# Nanobody mutations against UPF0102 protein PaecuDRAFT_0552

The starting design was a 116-residue nanobody (VHH) that the modelling could not place reliably on its target, the UPF0102 protein PaecuDRAFT_0552 from Paenibacillus, possibly represented here by one domain. All structures and binding outcomes described here came from computational prediction, and none was measured.

Target sequence: MIKSNRIETGKIGEAAAERHLVEAGYLIRERNWRCRAGEVDIIAEQDGTMVVIEVRTRRSSSSAAFGLAAESVDFRKCQKVRMVTEIYLQTRKLSGRTVRFDVITVMLGADNTLINLTHIQNAF

Starting nanobody: EVQLVESGGGLVQAGGSLRLSCAASGSTSNIDMMGWYRQAPGKQRVVVASIFSDGETFYSNSVKGRFTISRDNAKNTVYLQMNSLKPEDTAVYYCWLLKSEDNDYWGQGTQVTVSS

Here is the predicted structure of the unmutated complex.
């Protein structure tokens, strides 16, 4: 494959996260929803709750897997995701719904196999 | 590097008005969006209003019809006119901006207190 870079890694991670959500009974509403303020990776629904998911994908061989700011909540990223979410809800006339913000971390091996997936509910 | 300086906060009685200003200085090229968040005691910081460089605006439902955001692109300054203030508008108000390359910056906040 001629695209074995960060774009491909992110797509693989998002696909793994989506499969996890579907298998856990979530309804997927949006993938990579974007407005001028930014982008949200996955928007799903669980029991009437809107669940906004940030997907973070890592490779087990990278130094980023060991000393990550991504394991701590990045305040600036979280506020951007919250703004994009508010815009989405108004656009879809879903204001007033309960909203939850989750993180799914995906660890891939060098051959893009899934090593581990962690779903952290109410992560931010 | 961008610095944001808010002004205009204070104490006001319910039904009153305040006007917040936020001036950006430093590396101010390519500012795409400016806006305001607020954080009430014990609550999470939430969006109030935003405005893009072309004048397009967004308001949270809690402030629609009462607050008006505007910007002066030549001065890199954003304004928030807050009318018909309610005690629930009491919060620290933070100026925020987004540059085209997905870099964002925050002010230190200005207190708005609305007494009944």
């Amino acid at each position: 494959m001629i695209k074995s870079n960060r774009i491909e890694t992110g797509k693989i991670g998002e696909a793994a996260a989506e499969r996890h959500l579907v298998e856990a009974g979530y309804l997927i509403r949006e993938r990579n929803w974007r407005c001028r303020a930014g982008e949200v990776d996955i928007i799903a629904e669980q029991d009437g709750t809107m669940v906004v998911i940030e997907v973070r994908t890592r490779r087990s061989s990278s130094s980023a897997a060991f000393g990550l700011a991504a394991e701590s909540v990045d305040f600036r990223k979280c506020q951007k995701v919250r703004m994009v979410t508010e815009i989405y809800l108004q656009t879809r006339k879903l204001s007033g719904r309960t909203v939850r913000f989750d993180v799914i971390t995906v660890m891939l091996g060098a051959d893009n196999t899934l090593i581990n997936l962690t779903h952290i509910q109410n992560a931010f | 590097e961008v610095q944001l300086v808010e002004s205009g906060g204070g104490l006001v009685q319910a039904g009153g008005s305040l006007r917040l200003s936020c001036a950006a200085s430093g590396s101010t090229s390519n500012i795409d969006m400016m806006g305001w968040y607020r954080q009430a005691p014990g609550k999470q910081r939430v969006v109030v209003a935003s405005i893009f460089s072309d004048g397009e605006t967004f308001y949270s439902n809690s402030v629609k019809g009462r607050f008006t955001i505007s910007r002066d692109n030549a001065k890199n300054t954003v304004y928030l006119q807050m009318n018909s203030l309610k005690p629930e508008d009491t919060a620290v108000y933070y100026c925020w901006l987004l540059k085209s390359e997905d870099n964002d910056y925050w002010g230190q906040g200005t207190q708005v207190t609305v007494s009944s």

Each mutant was built from and compared with the incumbent, the best design up to that point. Mutations were always in the nanobody, and numbering runs sequentially along each chain rather than following an antibody scheme.

## Positions in CDR1 and CDR3

The first mutant had phenylalanine in place of Ser29, a CDR1 residue with no assignable contacts. The mutation was predicted to be deleterious. The nanobody still lacked a dependable pose, so the structure offered no explanation.

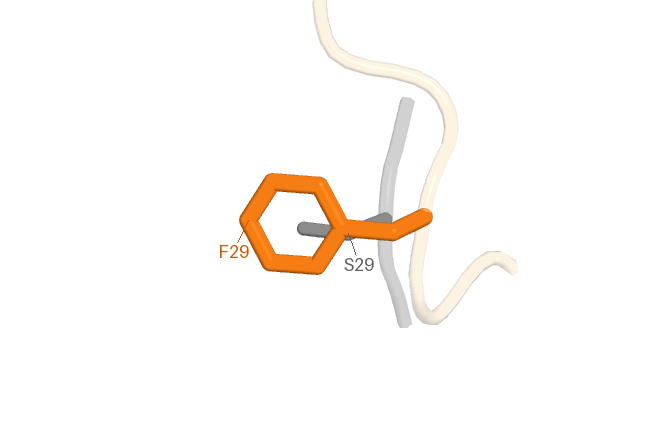
Phenylalanine in place of Ser29, with the old side chain gray and the new one orange; target residues, blue in these close-ups, are too distant to appear. Here and below, any dashes link polar atoms that lie close in one sampled model; only those that persist from model to model count as bonds in the text.

The next combined valine in place of Asp32 (CDR1) with asparagine in place of Leu98 (CDR3), neither of which had known partners. Predicted affinity was lower. Placement remained uncertain, and the loss of a charge could not be separated from the loss of a hydrophobic side chain.

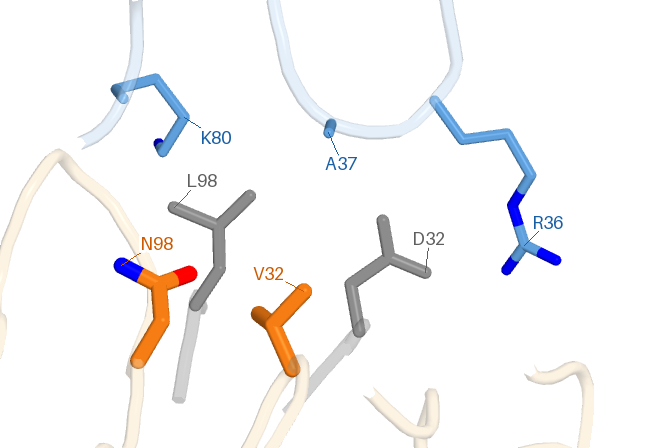
Valine in place of Asp32 and asparagine in place of Leu98, with target Arg36, Ala37 and Lys80.

Tyrosine in place of Asp102 altered another CDR3 position whose contacts were unknown. This was computed to be unfavorable. Trading an acid for an aromatic ring produced no settled interface to interpret.

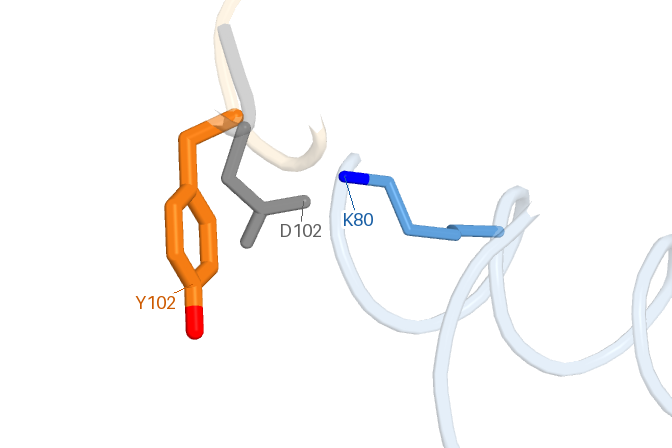
Tyrosine in place of Asp102, with target Lys80.

Valine in place of Trp96, likewise without established partners, shrank the base of CDR3. The mutation was predicted to be damaging, and the pose stayed unresolved. Valine may have offered too little nonpolar surface.

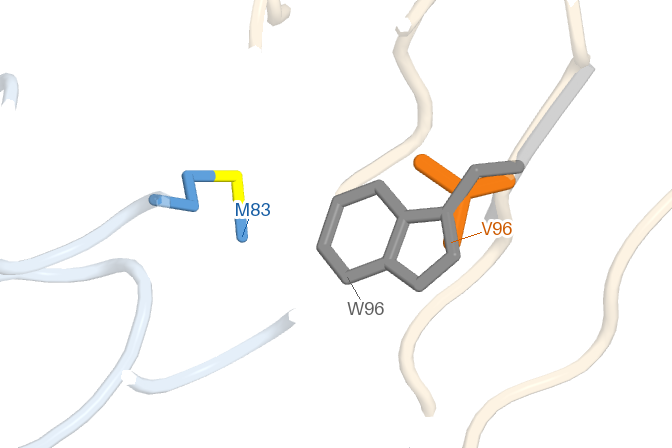
Valine in place of Trp96, with target Met83.

## The CDR2 aromatics

Asparagine in place of Phe52 put a small amide at a CDR2 position with no defined contacts. Predicted affinity fell, and no trustworthy pose emerged.

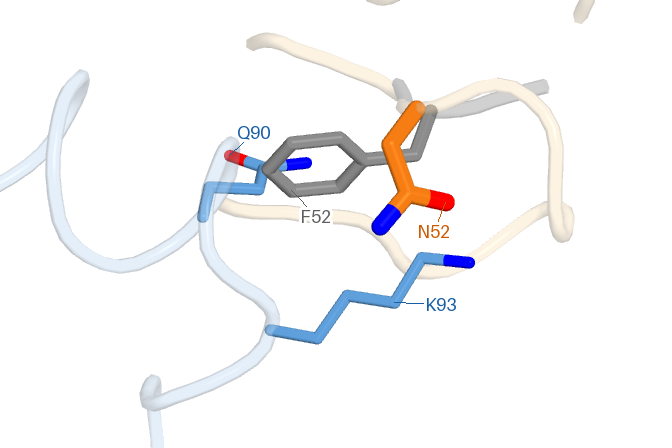
Asparagine in place of Phe52, with target Gln90 and Lys93 and the old binder laid onto the new pose.

Glutamine in place of Phe52 offered a longer amide at the same position. It too was predicted to be deleterious and left the placement in doubt. Together, the two results suggested that the ring supplied something a polar side chain could not.

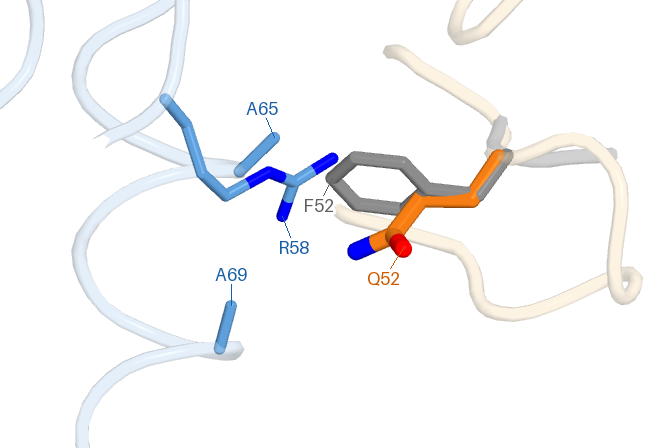
Glutamine in place of Phe52, with target Arg58, Ala65 and Ala69 and the old binder laid onto the new pose.

Tyrosine in place of Phe58 added a hydroxyl to another CDR2 ring without known partners. This was predicted to be strongly beneficial, and the mutant became the incumbent. The nanobody now had a well-defined pose, with Tyr58 resting against Ile87 and Gln90 on a target helix. Tyrosine plausibly suited this mixed nonpolar and polar surface, although no hydrogen bond from its hydroxyl was identified to explain so large a gain.

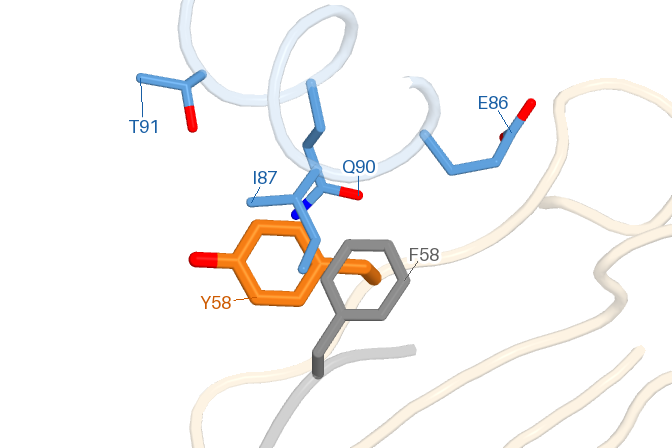
Tyrosine in place of Phe58, with target Glu86, Ile87, Gln90 and Thr91.

## Around target Arg36 and Ala37

One mutant paired valine in place of Met33 (CDR1) with aspartate in place of Leu98. Met33 had lain against target Ala37, Met83 and Ile87, and Leu98 against Ala37. Predicted affinity was far lower, and the pose became uncertain again. A shorter side chain at 33 and a charge at 98 could each have disrupted this hydrophobic patch.

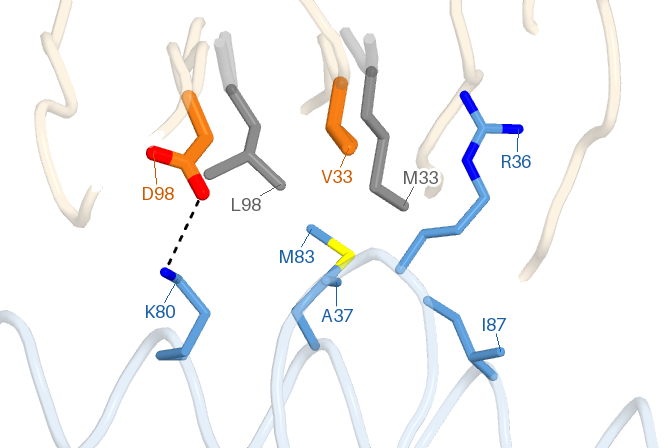
Valine in place of Met33 and aspartate in place of Leu98, with target Arg36, Ala37, Lys80, Met83 and Ile87.

Arginine in place of Asp54 reversed the charge of a CDR2 residue that had formed a salt bridge with target Arg36. The reversal was computed to be highly unfavorable. No reliable pose survived, probably because an attraction had become a repulsion between arginines.

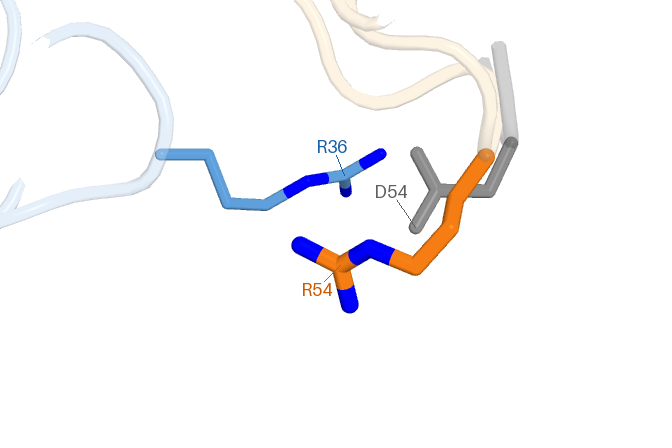
Arginine in place of Asp54, with target Arg36 and the mutant laid onto the earlier design's pose.

Tyrosine in place of Leu98 came together with leucine in place of Asp102. The old residues had respectively touched target Ala37 and formed a salt bridge with target Lys80. The pair was predicted to be severely damaging, and the nanobody could no longer be placed with confidence. Crowding by the ring, loss of the ion pair, or both might have been responsible.

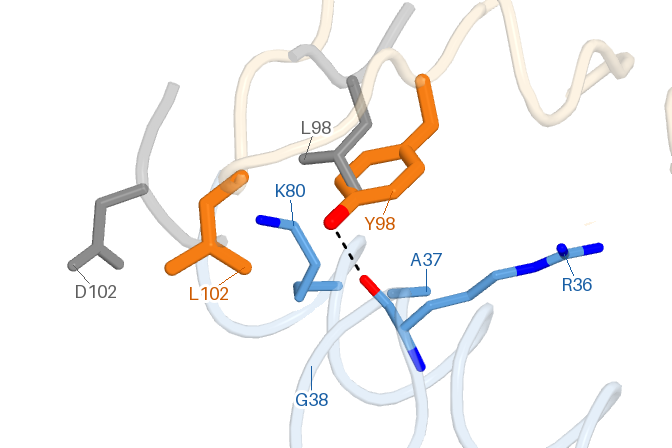
Tyrosine in place of Leu98 and leucine in place of Asp102, with target Arg36, Ala37, Gly38 and Lys80.

Another mutant carried aspartate in place of Ser53 (CDR2), which had only grazed target Arg36, and methionine in place of Leu98, the neighbor of target Ala37. The combination was predicted to be advantageous, and both mutations passed into the incumbent. Asp53 formed a salt bridge with Arg36, while Met98 kept the packing on Ala37. The added ion pair was an attractive explanation, but neither mutation was tested alone.

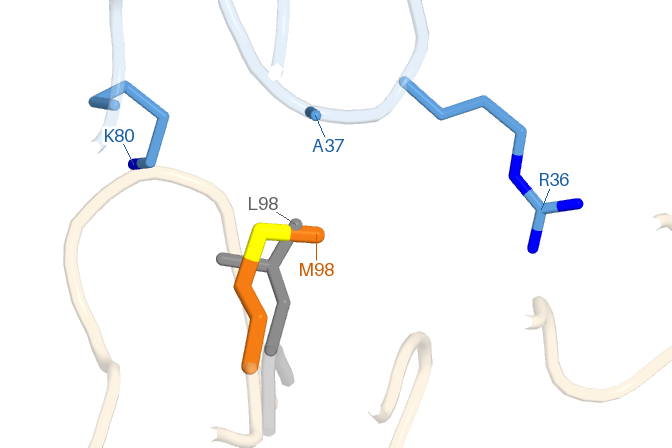
Methionine in place of Leu98, with target Arg36, Ala37 and Lys80.

## Helix contacts and acidic side chains

Phenylalanine in place of Tyr58, which sat against target Ile87 and Gln90, was joined by proline in place of Glu101. That CDR3 glutamate had made a salt bridge with target Arg34, packed against Gly38 and formed a backbone hydrogen bond with Lys80. Predicted affinity dropped sharply. Phe58 kept the old contacts and added target Glu86, whereas Pro101 retained only the backbone bond.

Elsewhere, nanobody Met33, Arg45 and Glu56 gained contacts with target Ala37, Gln79 and Arg36, respectively, while nanobody Val47, Ser50 and Phe52 lost theirs with target Arg82, Met83 and Ile87. The missing salt bridge and looser fit along the helix may both have contributed.

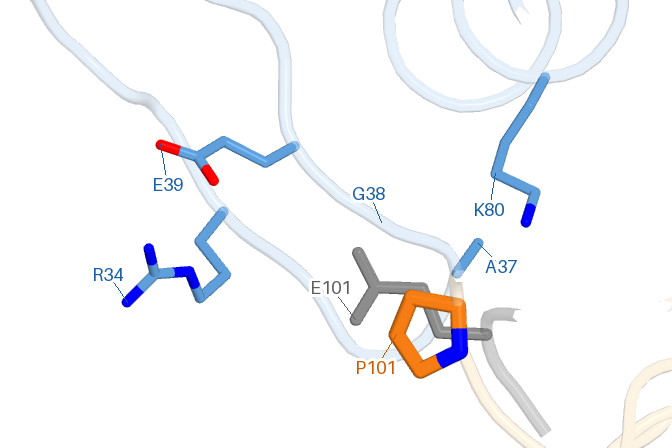
Proline in place of Glu101, with target Arg34, Ala37, Gly38, Glu39 and Lys80.

Glycine in place of Met33 and histidine in place of Tyr58 changed two residues that shared target Ile87, with Met33 also touching target Met83 and Tyr58 touching target Gln90. The mutant was predicted to be strongly deleterious and had no dependable pose. Removing one side chain and making the other smaller likely stripped hydrophobic cover from the helix.

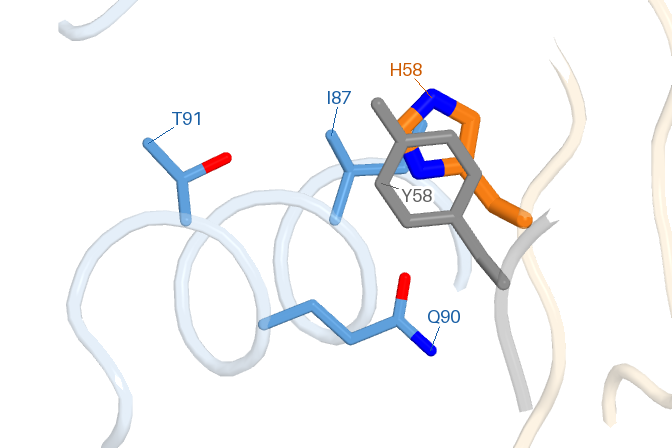
Histidine in place of Tyr58, with target Ile87, Gln90 and Thr91.

Asparagine in place of Asp32 removed the charge from a salt bridge partner of target Arg36. This was predicted to be neutral, and the incumbent was kept. Asn32 made a hydrogen bond to the same arginine, which perhaps sufficed with the nanobody's Asp53 and Asp54 still nearby.

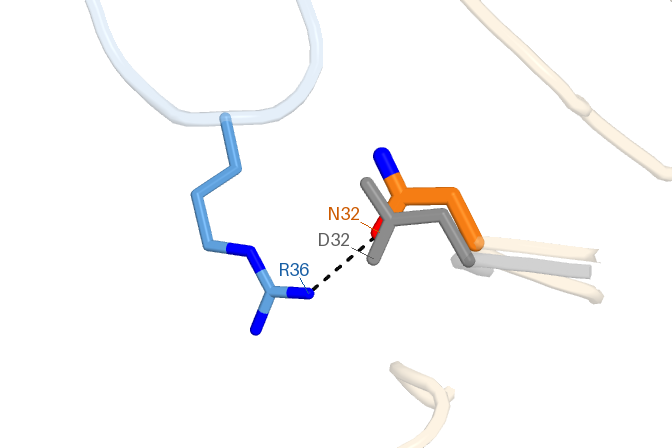
Asparagine in place of Asp32, with target Arg36.

Glycine in place of Asp104 removed the side chain from a CDR3 residue that had held target Arg76 through a salt bridge and a backbone hydrogen bond. The result was computed to be very unfavorable, with no secure pose remaining. Losing the charge probably mattered, and glycine may also have loosened the loop.

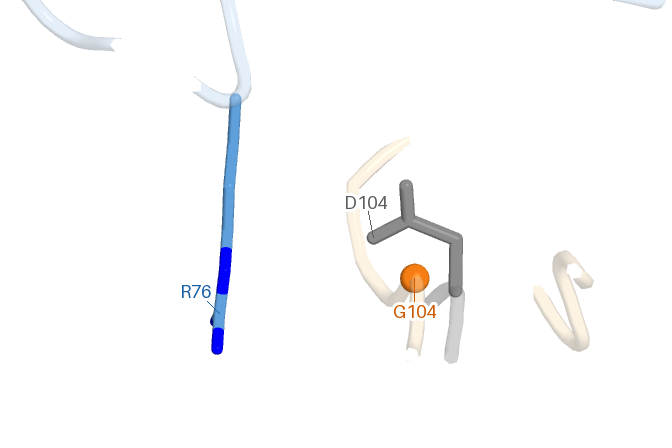
Glycine in place of Asp104, with target Arg76.

Proline in place of Thr57 accompanied phenylalanine in place of Tyr58. Thr57, in CDR2, had made a backbone hydrogen bond with target Gln90, beside the packing of Tyr58 on Ile87 and Gln90. Predicted affinity was much lower. Pro57 made no consistent contact, while Phe58 touched target Glu86, Ile87 and Gln90.

Nanobody Met33, Glu56 and Asn61 gained contacts with target Ala37, Arg36 and Glu86, respectively, but Asp32 lost its salt bridge, and Val47 and Ser50 again left the helix. Proline lacks a backbone NH and restricts the chain's shape, so it may have disturbed CDR2, though its effect was not isolated.

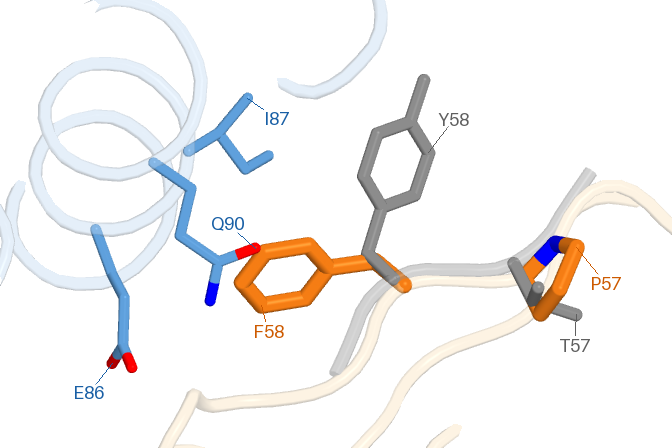
Proline in place of Thr57 and phenylalanine in place of Tyr58, with target Glu86, Ile87 and Gln90 and the old binder laid onto the new pose.

## CDR1 and position 58

Leucine in place of Met33 altered a side chain that had been packed against target Met83 and Ile87. The mutation was predicted to be beneficial and entered the incumbent. Leu33 touched only Met83, so the contacts did not explain the gain. A less flexible hydrophobic side chain of similar size may simply have fitted better.

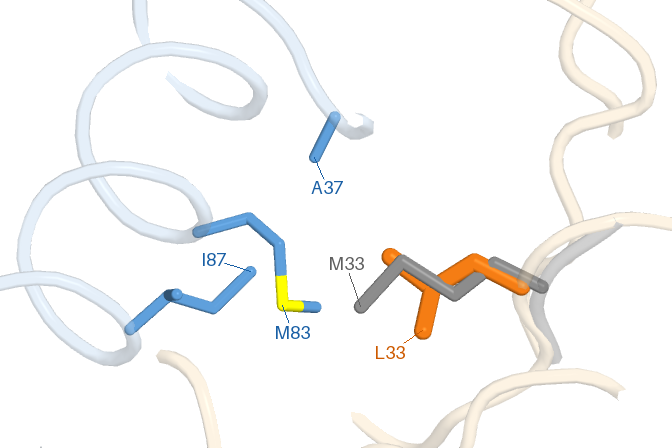
Leucine in place of Met33, with target Ala37, Met83 and Ile87.

Asparagine in place of Asp32, the partner of target Arg36, was then combined with glutamate in place of Tyr58, the ring on target Ile87 and Gln90. This was predicted to be heavily damaging, and the pose lost its definition. Since Asn32 alone had been tolerated in the previous incumbent, Glu58 was the likelier cause, bringing a charge against Ile87 and near the target's own Glu86.

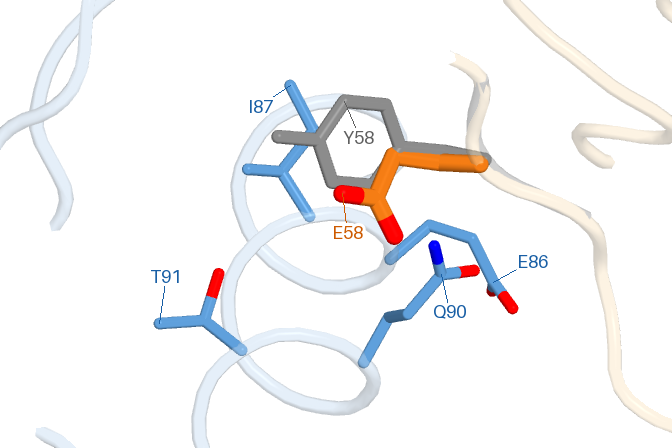
Glutamate in place of Tyr58, with target Glu86, Ile87, Gln90 and Thr91 and the mutant laid onto the earlier design's pose.

Glutamate in place of Asp32 and phenylalanine in place of Tyr58 revisited the same contacts, with target Arg36 and with Ile87 and Gln90. The pair was predicted to be tolerated, with about the same outcome as the incumbent, which was retained. Glu32 preserved the salt bridge and Phe58 the packing. The hydroxyl thus appeared dispensable in this background despite its earlier benefit. That cast more suspicion on the prolines in the other mutants restoring Phe58, although the backgrounds differed.

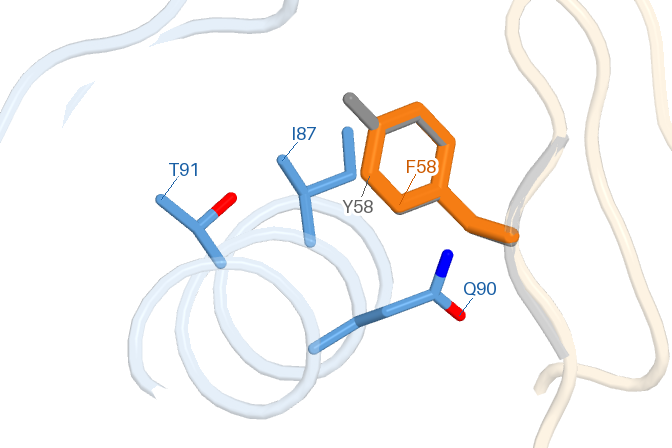
Phenylalanine in place of Tyr58, with target Ile87, Gln90 and Thr91.

## The resulting interface

The best design had leucine in place of Met33, aspartate in place of Ser53, tyrosine in place of Phe58 and methionine in place of Leu98. Its modelled interface was well defined, and its predicted affinity was far higher than that of the starting design.

Best nanobody: EVQLVESGGGLVQAGGSLRLSCAASGSTSNIDLMGWYRQAPGKQRVVVASIFDDGETYYSNSVKGRFTISRDNAKNTVYLQMNSLKPEDTAVYYCWLMKSEDNDYWGQGTQVTVSS

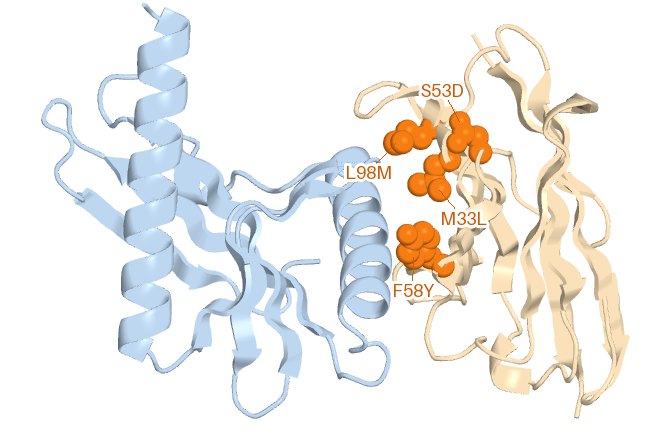
The whole final complex, with the target pale blue, the nanobody pale orange and the side chains that differ from the start as orange spheres.

## What the target wants from a binder

The predictions favored acidic side chains facing the target's arginines. Nanobody Asp32, Asp53 and Asp54 gathered around target Arg36, Glu101 paired with Arg34, and Asp104 with Arg76. Position 32 was forgiving, accepting asparagine alone or glutamate alongside Phe58.

They also favored hydrophobic cover for the target helix bearing Met83 and Ile87. Nanobody Leu33 and Trp96 met Met83, while Phe52 and Tyr58 met Ile87, with tyrosine the best-supported choice at 58. Methionine or leucine at 98 suited target Ala37. The backbone at nanobody positions 57 and 59 bonded to target Gln90. Framework residues Tyr37, Arg45, Val47 and Trp106, never mutated, extended the interface across target Phe75, Gln79, Arg82, Met83 and Glu86.

The predictions argued against arginine at 54, glycine at 104, amides at 52, valine at 96, phenylalanine at 29 and tyrosine at 102. On the weaker evidence of paired mutations, they also discouraged proline at 57 or 101, smaller residues at 33, polar or bulky aromatic residues at 98, leucine at 102, and histidine or glutamate at 58.